Biochemist: The target is a TonB family protein from Bacteroidota: MYLKKILMGLILGLGISLIANQAKAQETVQKQVEEMPVPPGGMEGFTKYMIENLKYPAAAKEANIQGMVMVTFVVRADGSVDTIEVLRGIGGGCDEEAVRVVAESGKWTPGKNGGKAVATQMTLPIQFKI

The starting minibinder is: QDLLDPNAIWVIEDDKGRMRIGEPKPNPDGTVTFYVYEYDPDDDDNDLTPKKYTKEEFEALLQ

Co-folded model of the target and the binder:
């Protein structure tokens, strides 16, 4: 009787710790949500951030590189941005600049389903023109 | 695959280093308004108030 109670307590303690670790590592990323993530300062604030911080790479200008860079990223339930990937790039440093601008954009308002914050996958196409 | 996502942001630089960023905003009637920010690196007094362009006006700006 006593040994069984002690063993049950230890198993519950270990199980709770493992569940918490795996839940953190397995946050489900949604591609469609009822409320989309919002960048810091809203769309207007994000565009002002872009004009003040994005640089058309000199190498890209010299090589006449233009086109669309498609960046995907995850806005987490806590508003942090990670998992930043280039789905389509054009080179010349544009891909890296697009990634940098997204990475440094700050804390987002997370996407929501049923009023609950969820991790949301975002796609941001940036068209470079000269 | 061109294909402009409704959230595509335009980064435009001319041969004098002046930049424009165009942000499309869909309207309820299905049209799109482009909010265009202009920045001149040689000007210390840039006004970052965006100008509103119709889709046709913005396309003309690109050419």
């Amino acid at each position: 009787m006593y040994l069984k109670k002690i063993l049950m307590g230890l198993i519950l303690g270990l199980g709770i710790s493992l569940i918490a670790n795996q839940a953190k590592a397995q946050e489900t990323v949604q591609k469609q949500v009822e409320e989309m993530p919002v960048p810091p300062g809203g769309m207007e604030g994000f565009t002002k951030y872009m004009i003040e911080n994005l640089k058309y790479p000199a190498a890209a200008k010299e090589a006449n590189i233009q086109g669309m860079v498609m960046v995907t990223f995850v806005v987490r339930a806590d508003g942090s941005v990670d998992t930043i990937e280039v789905l389509r790039g054009i080179g010349g440093g544009c891909d890296e600049e697009a990634v940098r601008v997204v990475a440094e954009s700050g804390k987002w308002t997370p996407g929501k389903n049923g009023g609950k914050a969820v991790a949301t996958q975002m796609t941001l196409p940036i068209q470079f023109k000269i | 695959q061109d294909l402009l996502d409704p959230n595509a942001i335009w980064v435009i630089e001319d041969d004098k280093g002046r930049m424009r960023i165009g942000e499309p905003k869909p309207n309820p009637d299905g049209t799109v308004t482009f909010y265009v920010y202009e920045y001149d690196p040689d000007d210390d007094d840039n006004d970052l108030t965006p100008k509103k362009y119709t889709k046709e006006e913005f396309e003309a700006l690109l050419q």

Structural biologist: Every structure and every change in binding here is predicted, not measured.

Biochemist: Is the binder with p.Ile21Val and p.Val32Leu predicted to be stronger or weaker than the start?

Structural biologist: Stronger, so it becomes the incumbent. The smaller Val21 keeps target Met50 and Ile51 and adds Thr47, perhaps fitting that helix better. Binder position 32 has no steady target contact, but its effect can't be separated.

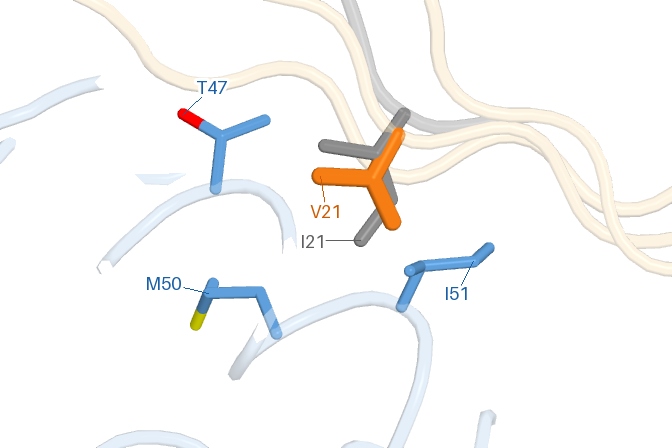
Close-up of p.Ile21Val with target Thr47, Met50 and Ile51 (old side chain gray, new orange, target blue). Only one of the repeated predictions is pictured each time, with dashes for its possible hydrogen bonds; the text goes by what most predictions agree on, which may be fewer bonds.

Biochemist: Do p.Ile9Tyr, p.Trp10Ser and p.Leu48Tyr cost us any predicted binding?

Structural biologist: Yes, binding is lost. The binder shifts: Tyr9 reaches target Pro39 and Trp108 but gives up backbone hydrogen bonds to Pro125 and Gln127, and Ser10 no longer rests on Gln127. Poorer strand pairing may be responsible.

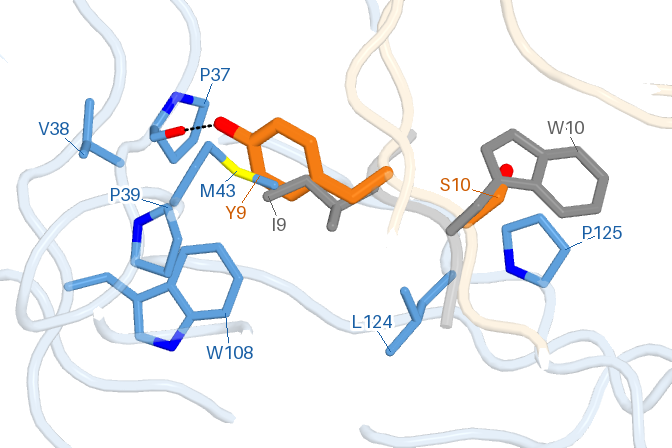
Changes p.Ile9Tyr and p.Trp10Ser near target Pro39, Trp108 and Pro125, the old binder overlaid on the new pose.

Biochemist: Do p.Met19Arg and p.Val21Ile compromise predicted binding relative to the incumbent?

Structural biologist: Yes, they compromise it. Arg19 hydrogen-bonds to the target backbone at Ile51 and Glu52, while Ile21 loses Thr47 and Met50. The polar gains may not repay the lost packing.

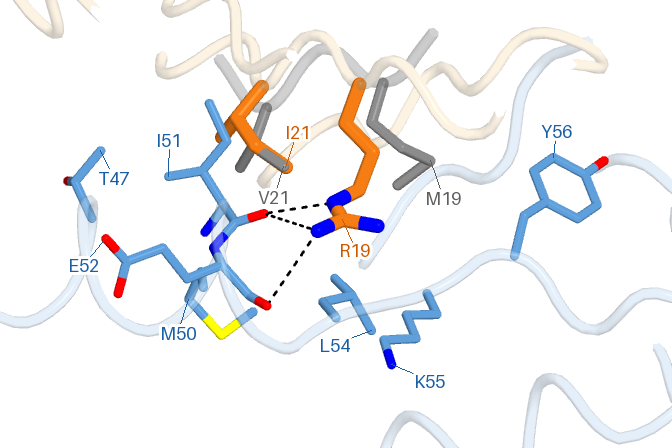
Changes p.Met19Arg and p.Val21Ile near target Met50, Ile51 and Glu52.

Biochemist: Is the design with p.Glu13Leu, p.Val21Ile and p.Leu62Met modelled as stronger or weaker?

Structural biologist: Far stronger, and it is the new incumbent. On the binder's first strand, Glu13 formed a salt bridge with target Lys61; Leu13 instead lies against Leu54, Lys55, Tyr56 and Phe128, a largely hydrophobic patch. The pose shifts, with binder Val11 now pairing with target Pro125 and Gln127, and Ile9 with Thr123. Met62 only grazes the target. The new strand register may explain the gain, though no single change can claim it.

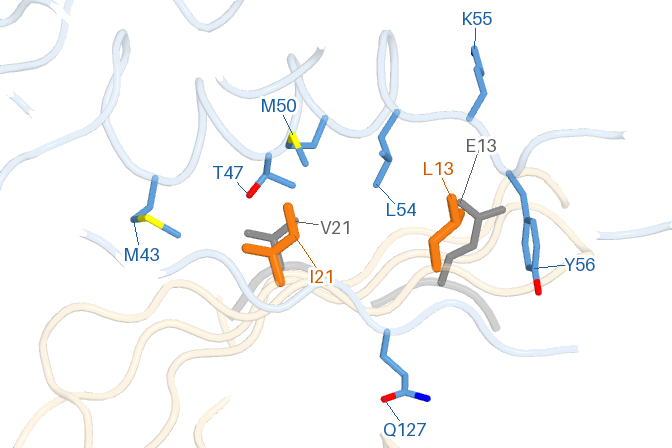
Changes p.Glu13Leu and p.Val21Ile near target Met50, Leu54 and Tyr56, the old binder overlaid on the new pose.

Biochemist: Do p.Asp15Val and p.Ile21Trp cost anything in the prediction?

Structural biologist: Yes, a great deal. Val15 keeps its loop contacts but removes a negative charge beside target Lys61. Trp21 trades target Met50 for Ile51 and may be too bulky against the helix.

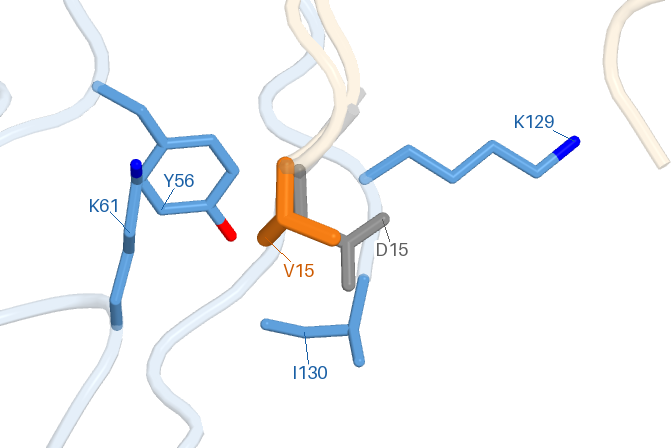
Change p.Asp15Val with target Tyr56, Lys61 and Ile130.

Biochemist: Do p.Tyr39Thr and p.Leu61Asn compromise modelled binding?

Structural biologist: Yes, severely. Thr39, on the binder's third strand, still touches target Ile51, and Asn61 hydrogen-bonds to Lys129, so the contacts explain little. Losing large side chains might loosen the binder's own fold.

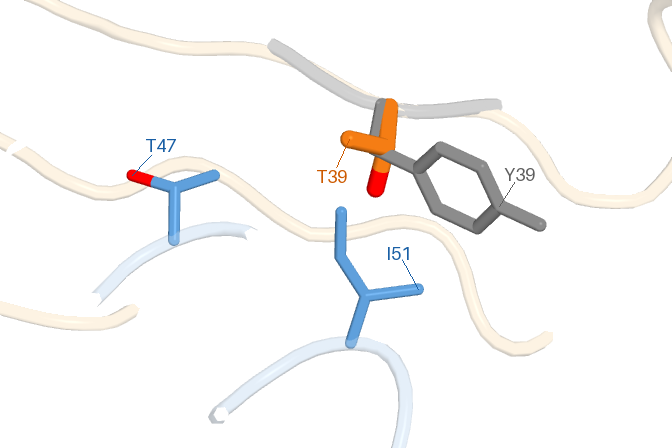
Change p.Tyr39Thr with target Thr47 and Ile51.

Biochemist: With p.Ala8Asp, p.Glu23Arg and p.Gln63Tyr, is predicted binding stronger or weaker?

Structural biologist: Weaker. Asp8 stays on target Pro125 and Arg23 gains a hydrogen bond to the Pro37 backbone, but Tyr63 loses its bond to Lys129. Binder Asp5 and Asn7 also shed hydrogen bonds, suggesting a looser loop.

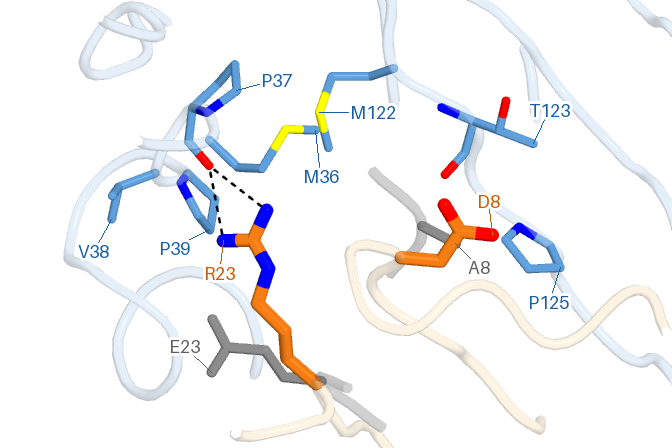
Changes p.Glu23Arg and p.Ala8Asp near target Pro37 and Pro125.

Biochemist: Is there a predicted cost to p.Ile9Ala, p.Tyr39Ala and p.Leu48Phe?

Structural biologist: Yes, a large one. Ile9 fills a hydrophobic pocket lined by target Pro39, Met43, Phe46, Trp108, Met122 and Leu124, which alanine hardly reaches. Ala39 still meets target Ile51, and Phe48 adds Glu44. The emptied pocket is a likely contributor.

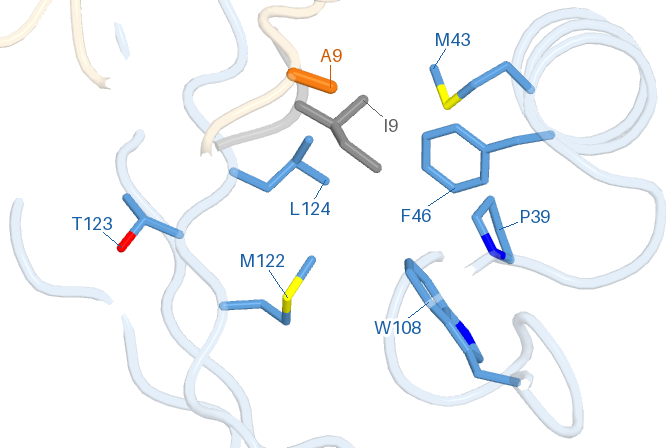
Change p.Ile9Ala with target Met43, Phe46 and Trp108.

Biochemist: Do p.Ile9Val, p.Asp15Leu and p.Ile21Thr compromise computed binding?

Structural biologist: Yes, badly. Val9 retains only Met43 and Phe46 of the target pocket, and polar Thr21 hydrogen-bonds to Thr47 but leaves Met50. Leu15 keeps its contacts without the charge. Reduced hydrophobic burial probably matters.

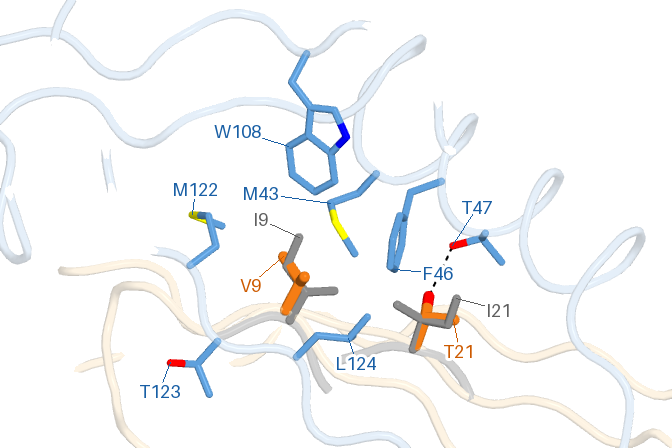
Changes p.Ile9Val and p.Ile21Thr near target Met43, Phe46 and Thr47.

Biochemist: Is the design with p.Gln1Glu and p.Pro6Met expected to bind more strongly or weakly?

Structural biologist: Neither; it is about on par, so the incumbent stays. Binder Pro6 only brushes target Met36, and neither new residue makes steady contact, so little seems to be at stake.

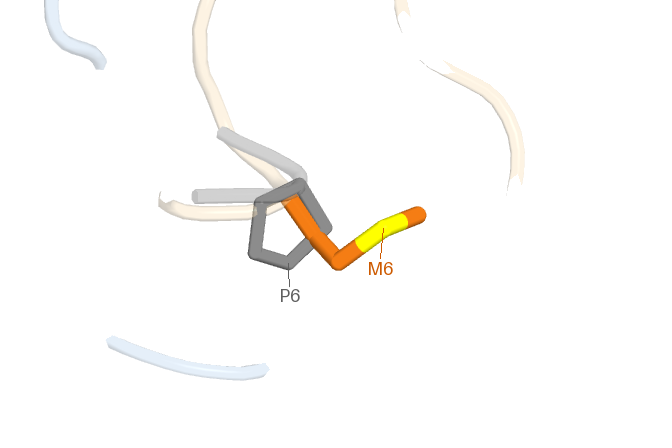
Change p.Pro6Met, with no target residue near enough to draw.

Biochemist: Do p.Ile9Tyr and p.Glu23Val cost us modelled binding?

Structural biologist: Yes, it drops. Tyr9 gains target Met36 and a hydrogen bond to the Pro37 backbone but loses Phe46 and Leu124, so the ring may fit the pocket poorly. Val23 stays on target Met43.

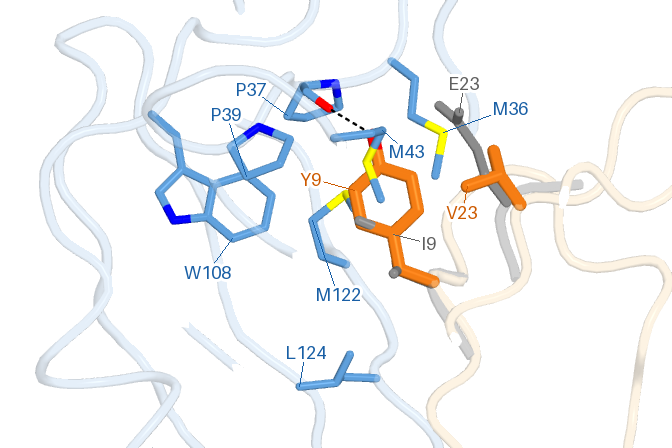
Changes p.Ile9Tyr and p.Glu23Val near target Pro37, Met43 and Trp108.

Biochemist: Do p.Asn7Lys and p.Met62Leu compromise predicted binding?

Structural biologist: No, it matches the incumbent, which we keep. Lys7 retains the hydrogen bond to target Lys31 but drops those to Gln121 and Thr123. New packing, Lys7 on target Gln32 and Leu62 on Met68 and Gln127, may compensate.

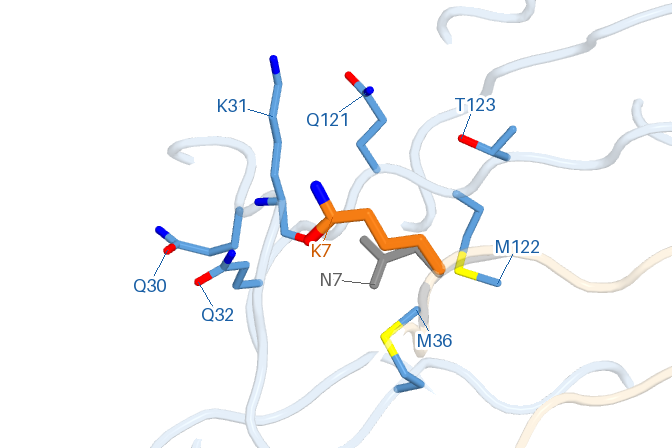
Change p.Asn7Lys with target Lys31, Gln32 and Met36.

Biochemist: Do p.Val11Phe, p.Leu61Asn and p.Gln63Arg give a stronger or weaker predicted binder?

Structural biologist: Much weaker. Phe11 keeps the strand pairing but swaps target Ile126 for Phe46 and Leu124, perhaps crowding the groove. Binder positions 61 and 63 both lose their hydrogen bonds to target Lys129.

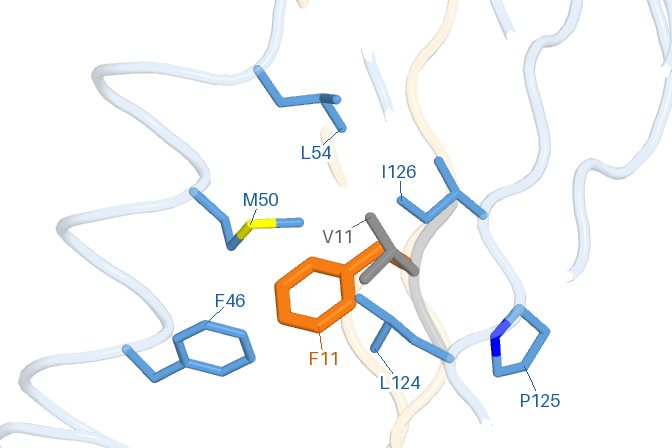
Change p.Val11Phe with target Phe46, Met50 and Ile126.

Biochemist: Do p.Leu48Tyr and p.Met62Leu cost anything in computed binding?

Structural biologist: No cost; binding holds, and the incumbent stands. Tyr48 extends its loop's contact from target Thr47 and Lys48 to Glu44 and Ile51, while Leu62 stays marginal. More contact evidently needn't improve the prediction.

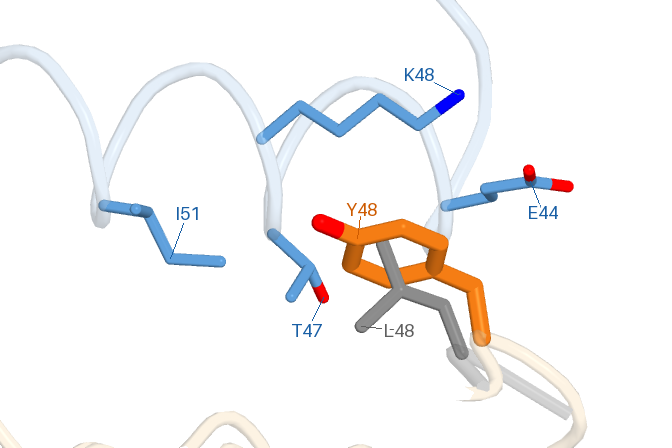
Change p.Leu48Tyr with target Glu44, Thr47, Lys48 and Ile51.

Biochemist: Do p.Val11Met, p.Asp15Trp and p.Leu61Gln compromise expected binding?

Structural biologist: Yes, they do. Met11 adds target Leu54 and Leu124, and Gln61 keeps the bond to Lys129, but Trp15 loses target Lys61. Removing the acid there may again contribute.

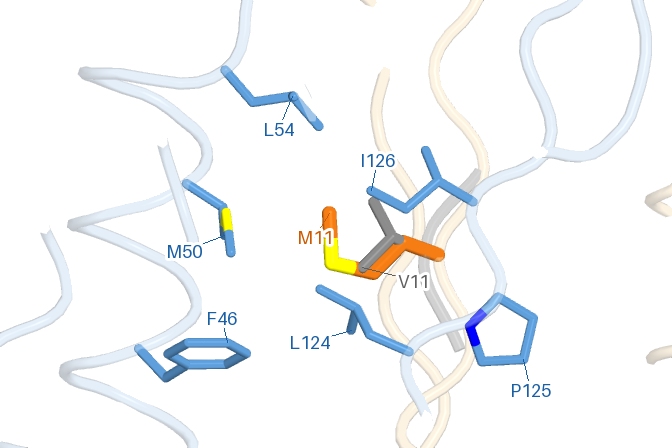
Change p.Val11Met with target Met50, Leu54 and Leu124.

Biochemist: Is the design with p.Ile9Leu, p.Leu13Pro and p.Asp15Glu predicted stronger or weaker?

Structural biologist: About level, so the incumbent remains. Leu9 keeps much of the target pocket. Yet Pro13, which has no backbone NH to donate, loses its pairing and hydrophobic patch, and Glu15 loses steady contact. The contacts don't explain this tolerance, which cautions against calling either position essential.

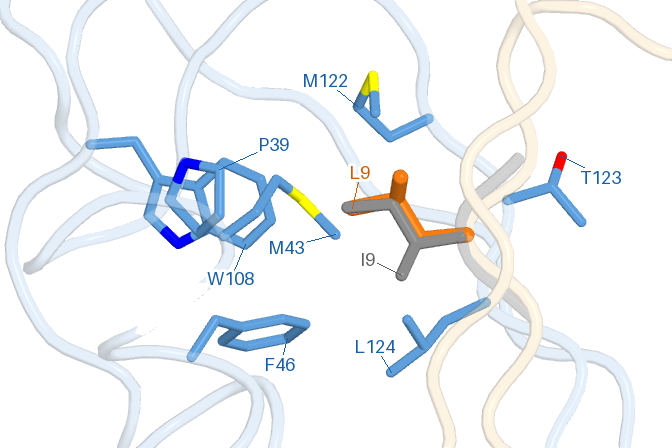
Change p.Ile9Leu with target Met43, Phe46, Trp108 and Met122.

Biochemist: Do p.Glu23Gly and p.Tyr39Arg cost us predicted binding?

Structural biologist: Yes, heavily. Gly23 loses target Met43 and may destabilize the binder's second strand. Arg39 still touches target Ile51, but puts a charge beside that hydrophobic side chain.

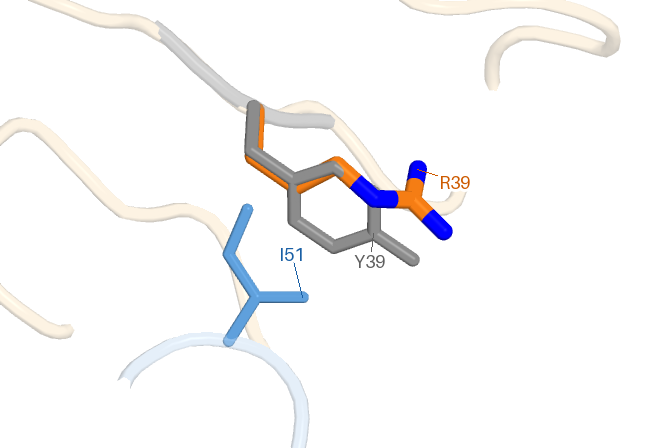
Change p.Tyr39Arg with target Ile51.

Biochemist: Do p.Ala8Lys, p.Ile9Ala and p.Glu23His compromise modelled binding?

Structural biologist: Yes, it falls. Lys8 moves from target Pro125 to Thr123, and His23 keeps Met43. Ala9 again leaves the pocket nearly empty, a plausible cause, and binder Asp5 and Asn7 lose hydrogen bonds.

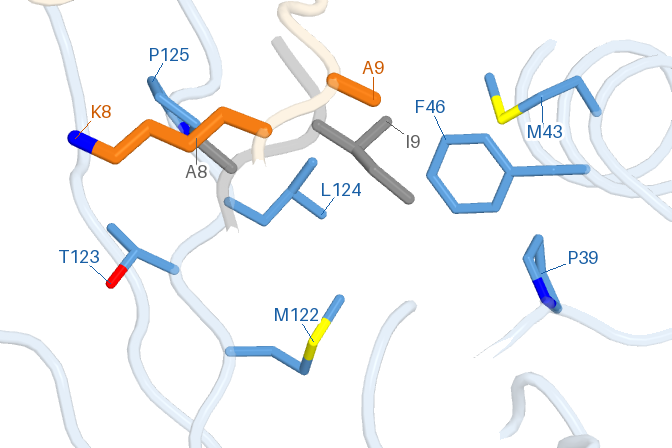
Changes p.Ile9Ala and p.Ala8Lys near target Phe46, Thr123 and Pro125.

Biochemist: With p.Ala8Pro, p.Ile9Met and p.Glu23Lys, is predicted binding stronger or weaker?

Structural biologist: Neither, and the incumbent stays. Pro8 keeps target Pro125, and Lys23 keeps Met43. Met9 reaches Pro39, Met43, Phe46 and Trp108 in the pocket, apparently enough to stand in for isoleucine.

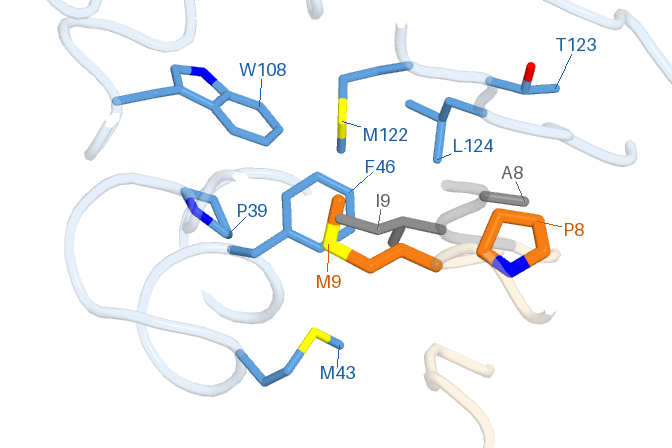
Changes p.Ile9Met and p.Ala8Pro near target Pro39, Phe46 and Trp108.

Biochemist: Which design is best overall?

Structural biologist: The one carrying p.Glu13Leu, p.Val32Leu and p.Leu62Met, with Ile21 restored. It is predicted to bind far better than the start, with a confidently modelled interface: QDLLDPNAIWVILDDKGRMRIGEPKPNPDGTLTFYVYEYDPDDDDNDLTPKKYTKEEFEALMQ

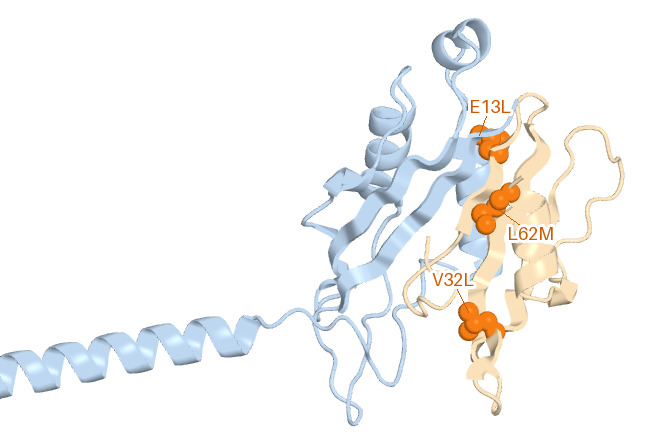
The whole final complex, target pale blue and binder pale orange, with side chains that differ from the start as orange spheres.

Biochemist: What does this target want from a binder?

Structural biologist: The predictions favor a strand paired along target Thr123 to Lys129, with hydrophobic side chains facing the neighboring helix. Since changes came in groups, individual preferences are inferences.

Binder position 9 suits isoleucine, leucine or methionine in the pocket around target Phe46 and Trp108; designs with alanine, valine or tyrosine all fare worse. Position 11 favors valine over phenylalanine or methionine, and position 21 valine or isoleucine against target Thr47 and Met50, rather than tryptophan or threonine. Leucine at 13, beside target Leu54 and Phe128, accompanies the largest gain, though a proline design keeps pace.

Keep binder Tyr39 over target Ile51, Leu61 near Lys129 and an acid at position 15, since every design giving up one of these loses predicted binding. Binder positions 1, 6, 7, 48 and 62 tolerate some variation. Avoid trading hydrophobic packing for extra hydrogen bonds, or adding bulk merely to touch more of the target.